# Reading a Binder Interface on a DUF3168 Domain, One Variant at a Time

## The starting design and how it sits

The target is a DUF3168 domain-containing protein from Stappiaceae; the binder is a 90-residue minibinder. All structures here are computed models, and every effect was called from a structure prediction model's confidence in the interface, with no lab measurement behind it.

Target sequence: MSLSGVQTALRAGLFSLLKADGVLSGLLGPDRIFETPPRADAFPYLVLESMETRPLLTEIGEGMVHTLALSVFSRKLSRDEAAQAAGRAAEVLMTGPVSLTGNRLVNLTLTSVLSRKLRDGRGYRASSSLRAVTEPLT

Starting binder sequence: GDSIPIGEVKNDENKYYLEITKPGSKKENPDGLELLLIMSKKDVKEDASDKEIAIAMLESDIESFKEKGKPEDEEIIKELEELLEELKNS

Co-folded model of the target and the binder:
């Protein structure tokens, strides 16, 4: 599968799982999970900020390593809403059954969680950074 | 002890954790930056000190942000590099 094909499959599989999680939708409210930043600021919301993919250089595999970040933006007076949702999203992805068209998710690991106040002083951003390894099915 | 100036390295069976709080600015960011770094013990040498572990964790996170190349992350990279420098000079 091409590089863009595996990214499309991974994005679709991750977002299908995120959108199905009732705890996450309870934290964010309905229709607050986006693949790209929303046109209108519908706080709180979760968005995929980046996905970088490179070949996994192994003796046996045609695998790929994906570095990605999921961010939650909140207007609350503390970081808790954003941080809780970002953490739940990471947990859902690490423990749930991610289904990828034409590929297998070998592993997905959380590498960092960052939170900080937004520049305008009106809310918080929390980001979960993850690393995924995929392999094509046959 | 095992304390380092930017936080305390904790661990479980398979992973190291480092929680860092960088002080915020006076008015605009009173809560500052909160950061949790996570690294598999397999990625660190066997008898690494807490300082060596924390250096490895920060360097890995900085490299990850730099690889993504997002302009909006330049400030975060600078903050992480400041933490790394503080740690190396401790």
């Amino acid at each position: 599968m091409s590089l863009s094909g595996v990214q499309t499959a991974l994005r679709a599989g991750l977002f299908s799982l995120l959108k199905a999680d009732g705890v996450l939708s309870g934290l964010l409210g309905p229709d607050r999970i986006f693949e790209t930043p929303p046109r209108a600021d519908a706080f709180p919301y979760l968005v995929l900020e980046s996905m970088e993919t490179r070949p996994l250089l192994t003796e046996i595999g045609e695998g790929m390593v994906h570095t990605l970040a999921l961010s939650v933006f909140s207007r609350k007076l503390s970081r808790d809403e954003a941080a809780q949702a970002a953490g739940r999203a990471a947990e859902v992805l690490m423990t749930g059954p991610v289904s990828l068209t034409g590929n297998r998710l070998v592993n997905l690991t959380l590498t960092s969680v960052l939170s900080r106040k937004l520049r305008d002083g009106r809310g918080y951003r929390a980001s979960s950074s993850l690393r995924a390894v995929t392999e094509p099915l046959t | 002890g095992d304390s380092i100036p930017i936080g305390e390295v904790k661990n479980d069976e398979n992973k190291y954790y480092l929680e860092i709080t960088k002080p915020g600015s006076k008015k605009e960011n009173p809560d500052g930056l909160e950061l949790l770094l996570i690294m598999s013990k397999k990625d660190v040498k066997e008898d690494a000190s807490d300082k060596e572990i924390a250096i490895a964790m920060l360097e890995s996170d900085i490299e990850s942000f730099k690889e993504k190349g997002k302009p909006e992350d330049e400030e975060i990279i600078k903050e992480l590099e400041e933490l790394l420098e503080e740690l190396k000079n401790s």

In the model, binder strand 2 ran alongside a target strand: Glu34, Leu36 and Ile38 made backbone-to-backbone hydrogen bonds with target Ser115, Val113 and Thr111. Leu35 packed against target Leu114, as did Ile76 from binder helix 2. Just before the strand, the backbones of Asp31 and Gly32 hydrogen-bonded to target Arg79, which also formed a salt bridge with Glu34.

Acidic residues on helix 2 faced a basic patch of the target: Asp73 paired with Arg125, Glu75 with Arg116 and Arg119, and Glu79 with Arg116. Lys70, in the loop before that helix, lay against target Glu49. Each variant below was built on the incumbent, the best design so far.

## L36F and D73N

This variant combined L36F in strand 2 with D73N in helix 2, and it ranked worse, so the incumbent stayed. Phe36 kept the backbone pairing with target Val113. Asp73 had formed a salt bridge with target Arg125; Asn73 kept only a hydrogen bond. Asparagine carries no charge, so a weaker attraction to arginine may have contributed, though the two substitutions were not separated.

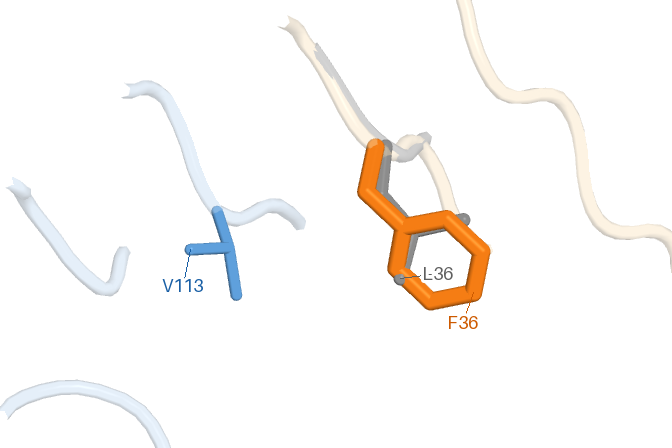
L36F in close-up, with the old side chain gray, the new one orange and target Val113 blue. Each close-up shows one of several predicted models, with close polar atoms joined by dashes; the text goes by what most predictions agree on, which may be fewer bonds.

## G32L, L35M, K68R and D73N

Together, these four substitutions were predicted to be strongly deleterious, and the incumbent was kept. Gly32 had offered its backbone to target Arg79, Leu35 had packed on Leu114, and Asp73 had paired with Arg125. Lys68, in helix 1, had made only light contact with Glu52, Ala69 and Ser129. The variant had no reliably predicted placement on the target, so its new contacts cannot be read, nor the blame assigned.

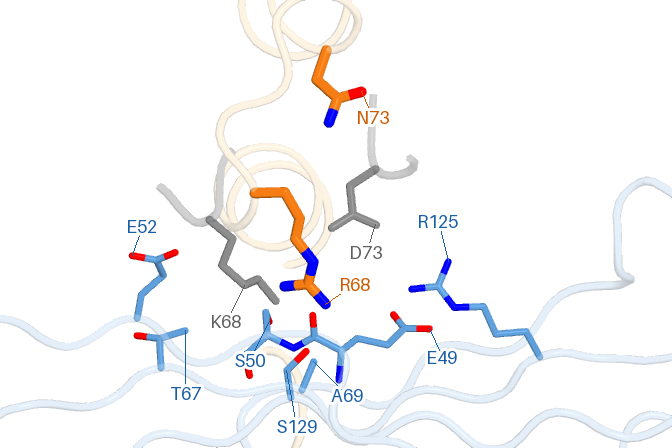
K68R and D73N, laid onto the earlier design's pose, near target residues Glu49, Ser50, Glu52, Thr67, Ala69, Arg125 and Ser129.

## D31E and E34R

Predicted affinity fell when D31E and E34R were made together, and neither was carried forward. Asp31 had hydrogen-bonded to target Arg79 and Tyr124; Glu31 instead formed a salt bridge with target Lys117. At position 34 the backbone pairing with Ser115 survived, but the salt bridge with Arg79 gave way to two positive side chains lying close together. Their repulsion is a plausible part of the loss.

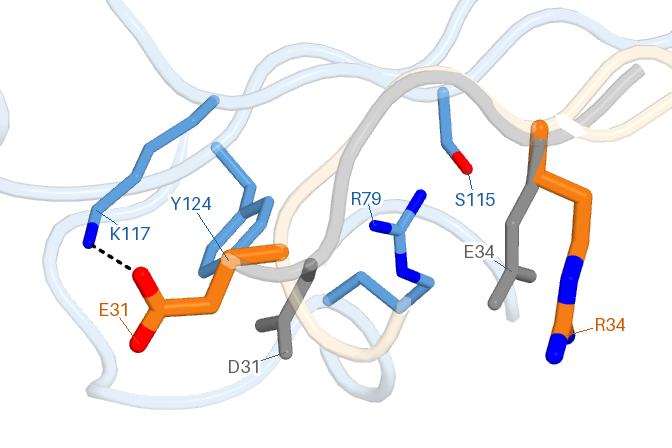
D31E and E34R in close-up, with target residues Arg79, Ser115, Lys117 and Tyr124.

## G32R and E34A

The calculation strongly disfavored G32R combined with E34A, and the incumbent remained in place. Before the change, Gly32's backbone and Glu34's side chain both engaged target Arg79. Alanine cannot form a salt bridge, while Arg32 brought a large positive side chain into a region already containing Arg79. Either could have hurt, but the model gave no dependable pose from which to decide.

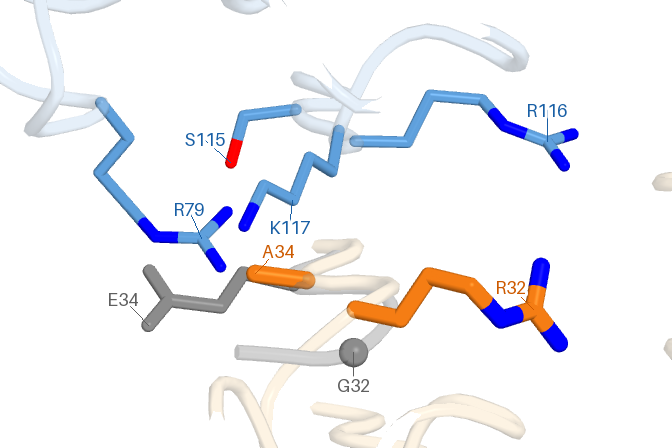
G32R and E34A in close-up, with target residues Arg79, Ser115, Arg116 and Lys117.

## L36Q and E79Q

L36Q in strand 2, paired with E79Q in helix 2, ranked worse and was set aside. Gln36 preserved the backbone hydrogen bonding with target Val113. Gln79, by contrast, had no steady partner where Glu79 had held Arg116, and Glu75 lost its salt bridges with Arg116 and Arg119. New hydrogen bonds from Lys68 to Ser129 and from the backbone of Glu72 to Arg116 did not offset the decline. Losing negative charge opposite arginines probably mattered.

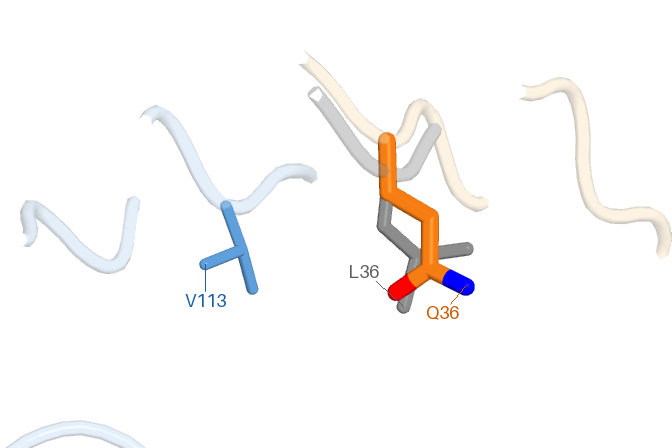
L36Q in close-up, beside target Val113.

## K68S and I76W

With K68S in helix 1 and I76W in helix 2, the variant ranked far worse than the incumbent, which was retained. Ile76 had packed on target Leu114, whereas Lys68 had touched the target only lightly. Tryptophan is much bulkier than isoleucine and may not have fitted, but without a trustworthy pose this remains a guess, and K68S was not tested alone.

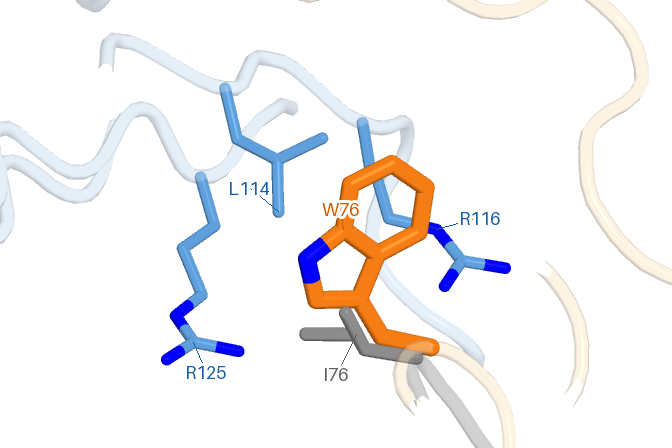
I76W in close-up, with target residues Leu114, Arg116 and Arg125.

## S64M and E72D

The pair S64M, in helix 1, and E72D, in helix 2, was predicted to be beneficial and became the new incumbent. Ser64 had only grazed target Thr67; Met64 packed on both Thr67 and Thr111. Asp72 came lightly into contact with Arg125, where Glu72 had no steady contact. The longer, nonpolar methionine plausibly covered more of the target surface, although E72D may also have helped.

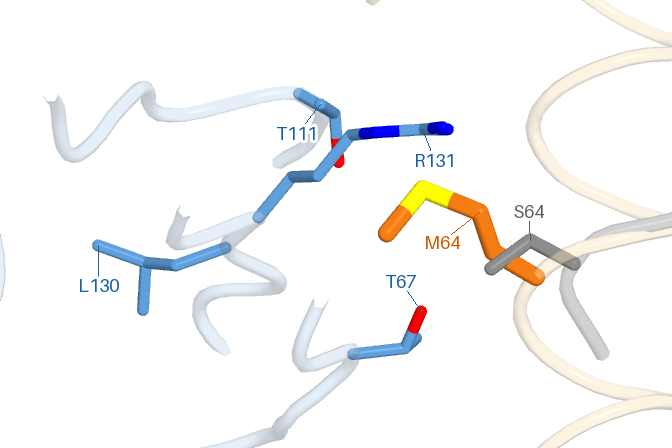
S64M in close-up, with target residues Thr67, Thr111, Leu130 and Arg131.

## E34D and D73F

E34D in strand 2 and D73F in helix 2 together lowered the predicted affinity, so both were dropped. Asp34 kept every listed contact of Glu34: the salt bridge and packing with target Arg79, and the backbone pairing with Ser115. Phe73 gave up the salt bridge with Arg125 and touched Glu49, Ala69 and Arg125 only lightly. An ionic contact exchanged for weak aromatic contact is the likelier explanation.

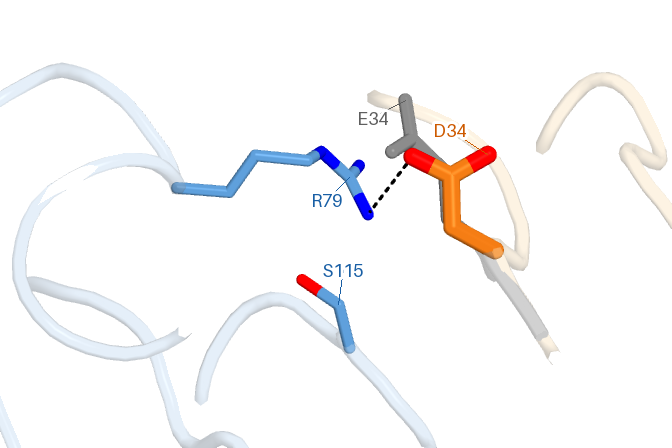
E34D in close-up, with target residues Arg79 and Ser115.

## K68I and K70L

Exchanging two lysines for nonpolar residues, K68I in helix 1 and K70L in the following loop, ranked better and set a new incumbent. Ile68 packed on target Thr67 and Ala69, and its backbone hydrogen-bonded to Ser50. Leu70 packed on Ser50 as well as Glu49. Nonpolar side chains lose less than lysine when buried away from water, which may explain the gain. Some contacts elsewhere disappeared, including the Asp61 hydrogen bond to Ser112.

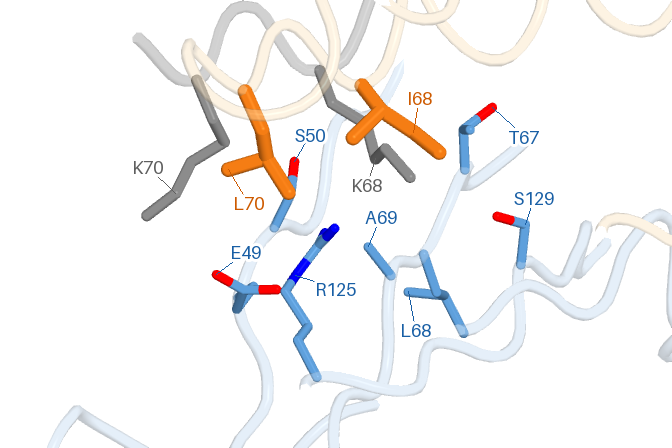
K68I and K70L in close-up, with target residues Glu49, Ser50, Thr67, Leu68, Ala69, Arg125 and Ser129.

## D31S and E79Q

Ranking fell sharply for D31S combined with E79Q, and the incumbent was unchanged. Asp31 had been paired with target Lys117 through both backbone and side chain, and had hydrogen-bonded to Tyr124; Ser31 held no steady contact. Gln79 again lacked the salt bridge that Glu79 made with Arg116. The whole binder also shifted in the model, so lost negative charge is a reasonable suspect but not an isolated cause.

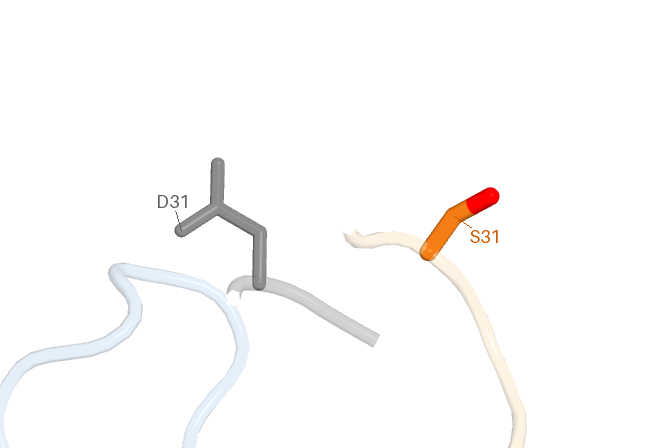
D31S in close-up, with the old binder laid onto the new pose and no target residue close enough to be drawn.

## D73T and E75Q

The helix 2 variant carrying D73T and E75Q was predicted to be deleterious and was not kept. Thr73 had no steady contact in place of Asp73's salt bridge with target Arg125, and Gln75 merely brushed Arg116, with which Glu75 had formed a salt bridge. Both substitutions removed a negative charge facing arginine, a likely reason for the decline. Renewed packing of Leu33 on Leu114 did not make up for it.

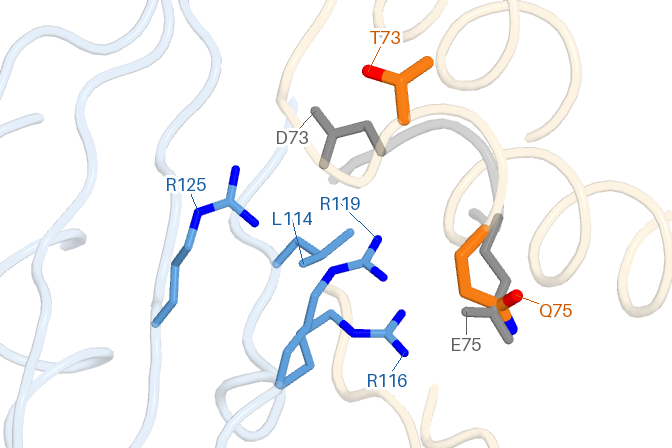
D73T and E75Q in close-up, with target residues Leu114, Arg116, Arg119 and Arg125.

## E34D, L35V, F65T and I68H

This four-part variant, E34D and L35V in strand 2 with F65T and I68H in helix 1, was predicted to be neutral, so the incumbent stood. Asp34 again matched Glu34's contacts. Val35 and Thr65 gave up packing on target Leu114, while His68 kept its neighbors and added contacts with Ser50, Leu68 and Ser129. These gains and losses may have balanced, but the individual effects are unknown.

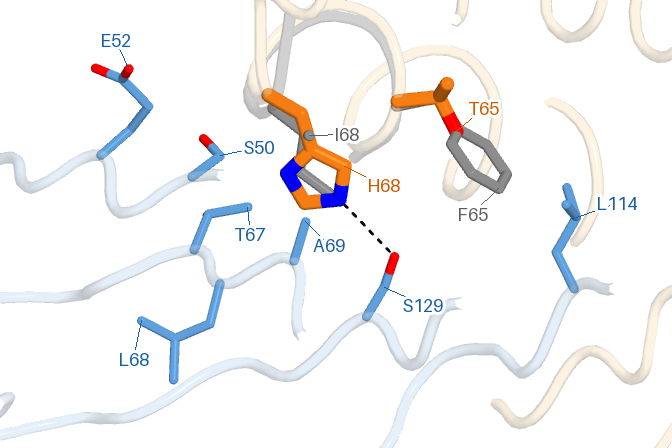
F65T and I68H in close-up, with target residues Ser50, Glu52, Thr67, Leu68, Ala69, Leu114 and Ser129.

## P23Y, E34D, D73F and E75D

P23Y, E34D, D73F and E75D, made together, were favored by the calculation and carried forward as the new incumbent. Tyr23 lay in a loop without steady target contact, as Pro23 had. Asp34 kept its backbone pairing with target Ser115 but lost Arg79. Phe73 now packed on Leu114 and Arg125, Asp72 formed a salt bridge with Arg125, and Asp75 held Arg116. Perhaps Phe73 succeeded here because it gained real packing while a neighboring acid engaged the arginine.

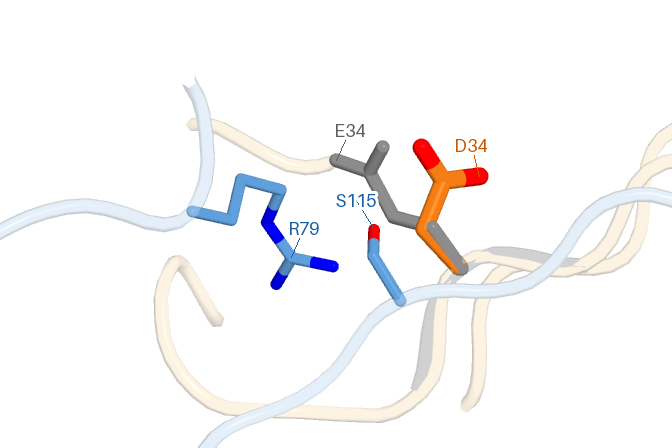
E34D in close-up, with target residues Arg79 and Ser115.

## D61Q and D72E

D61Q in helix 1 with D72E in helix 2 made no clear difference to the ranking, and the incumbent was retained. Gln61 formed hydrogen bonds with target Thr111 and Ser112, which Asp61 had barely touched. Glu72 kept the salt bridge with Arg125 but not the one with Arg119. Since glutamate and aspartate carry the same charge, modest change at position 72 is unsurprising.

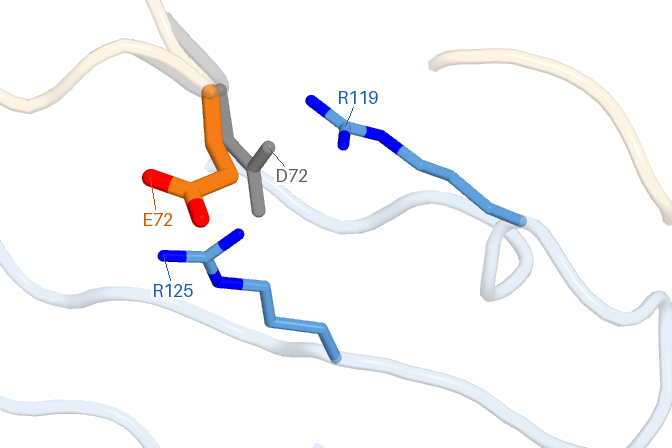
D72E in close-up, with target residues Arg119 and Arg125.

## L33F, I68K, L70K and F73D

Predicted affinity dropped for L33F, I68K, L70K and F73D in combination, leaving the incumbent in place. Phe33 packed on target Leu114 and Arg116, and Asp73 formed salt bridges with Arg116 and Arg125. Yet Lys68 lost packing on Ala69, Lys70 lost packing on Ser50, and Asp31 lost its backbone pairing with Lys117. Returning lysines to a surface that had accepted nonpolar side chains may have outweighed the new contacts.

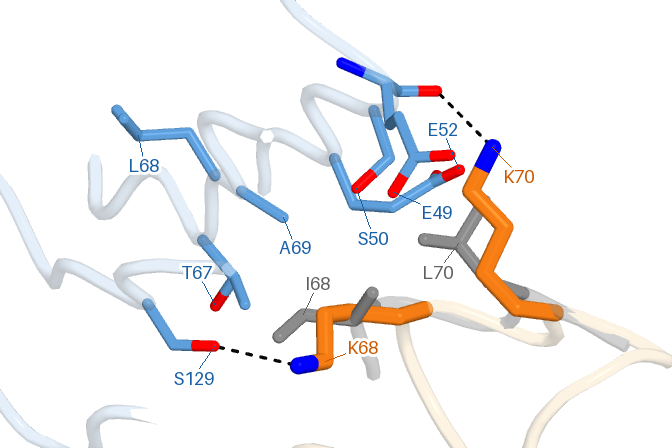
I68K and L70K in close-up, with target residues Glu49, Ser50, Glu52, Thr67, Leu68, Ala69 and Ser129.

## E28D and L37I

E28D, in a loop, and L37I, in strand 2, left the ranking about the same, and neither was adopted. Residue 28 had no steady target contact before or after, and Ile37 touched target Thr111 and Ser112 as lightly as Leu37 had. Both substitutions preserved the character of the side chain, consistent with a small effect. Several contacts shifted elsewhere without a clear net benefit.

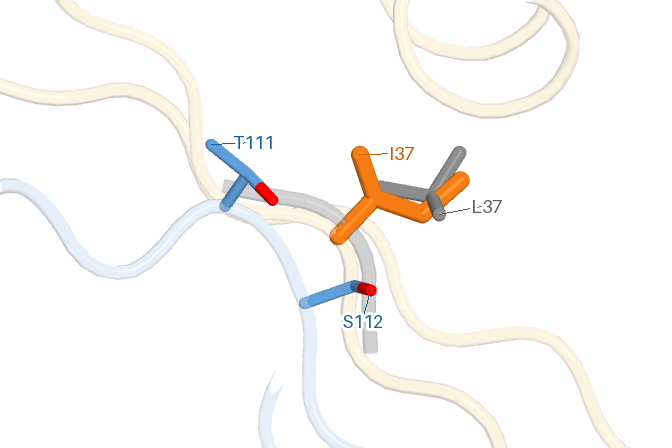
L37I in close-up, with target residues Thr111 and Ser112.

## The final design

The best design was the incumbent from the P23Y, E34D, D73F and E75D variant, which also carried S64M, E72D, K68I and K70L. It was predicted to be far better than the start, with a confidently modelled interface.

Final binder sequence: GDSIPIGEVKNDENKYYLEITKYGSKKENPDGLDLLLIMSKKDVKEDASDKEIAIAMLESDIEMFKEIGLPDFEDIIKELEELLEELKNS

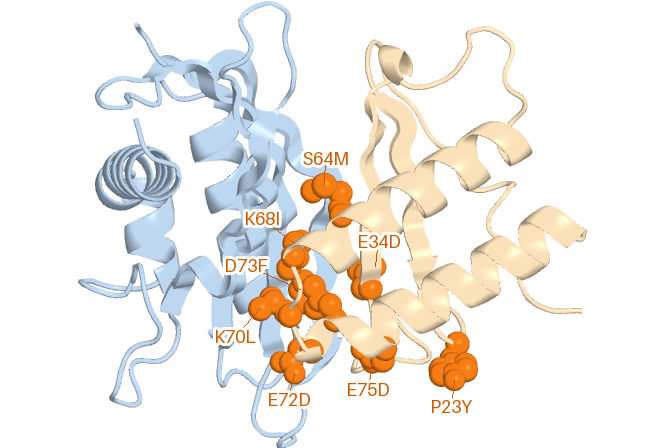
The whole final complex, with the target pale blue, the binder pale orange and the side chains that differ from the start shown as orange spheres.

## What this target wants from a binder

The predictions favor a binder strand paired with target residues 111 to 115. Binder positions 34, 36 and 38 carry that pairing through their backbones. Leucine at 36 outranked the variants with phenylalanine or glutamine there, though each came with a second substitution. At 34, an acid is the safer choice: aspartate appeared in worse, neutral and better combinations, while arginine and alanine appeared only in losing ones.

Beside the strand, the predictions favor nonpolar side chains at 64, 68 and 70, near target Thr67, Ala69, Ser50 and Glu49. Histidine at 68 was tolerated in a mixed variant. Small Gly32 and acidic Asp31 are best kept, since every variant that changed them ranked lower, always with other substitutions present.

The target's arginines at 116, 119 and 125 call for acids at 72 and 75. Position 73 depends on context: aspartate can pair with Arg125, and phenylalanine helped only in a combination where it packed well. Neutral polar replacements at 73 and 75 are best avoided, as is adding positive charge near Arg79. Because most substitutions were tested together, these are leads to test singly, not settled rules.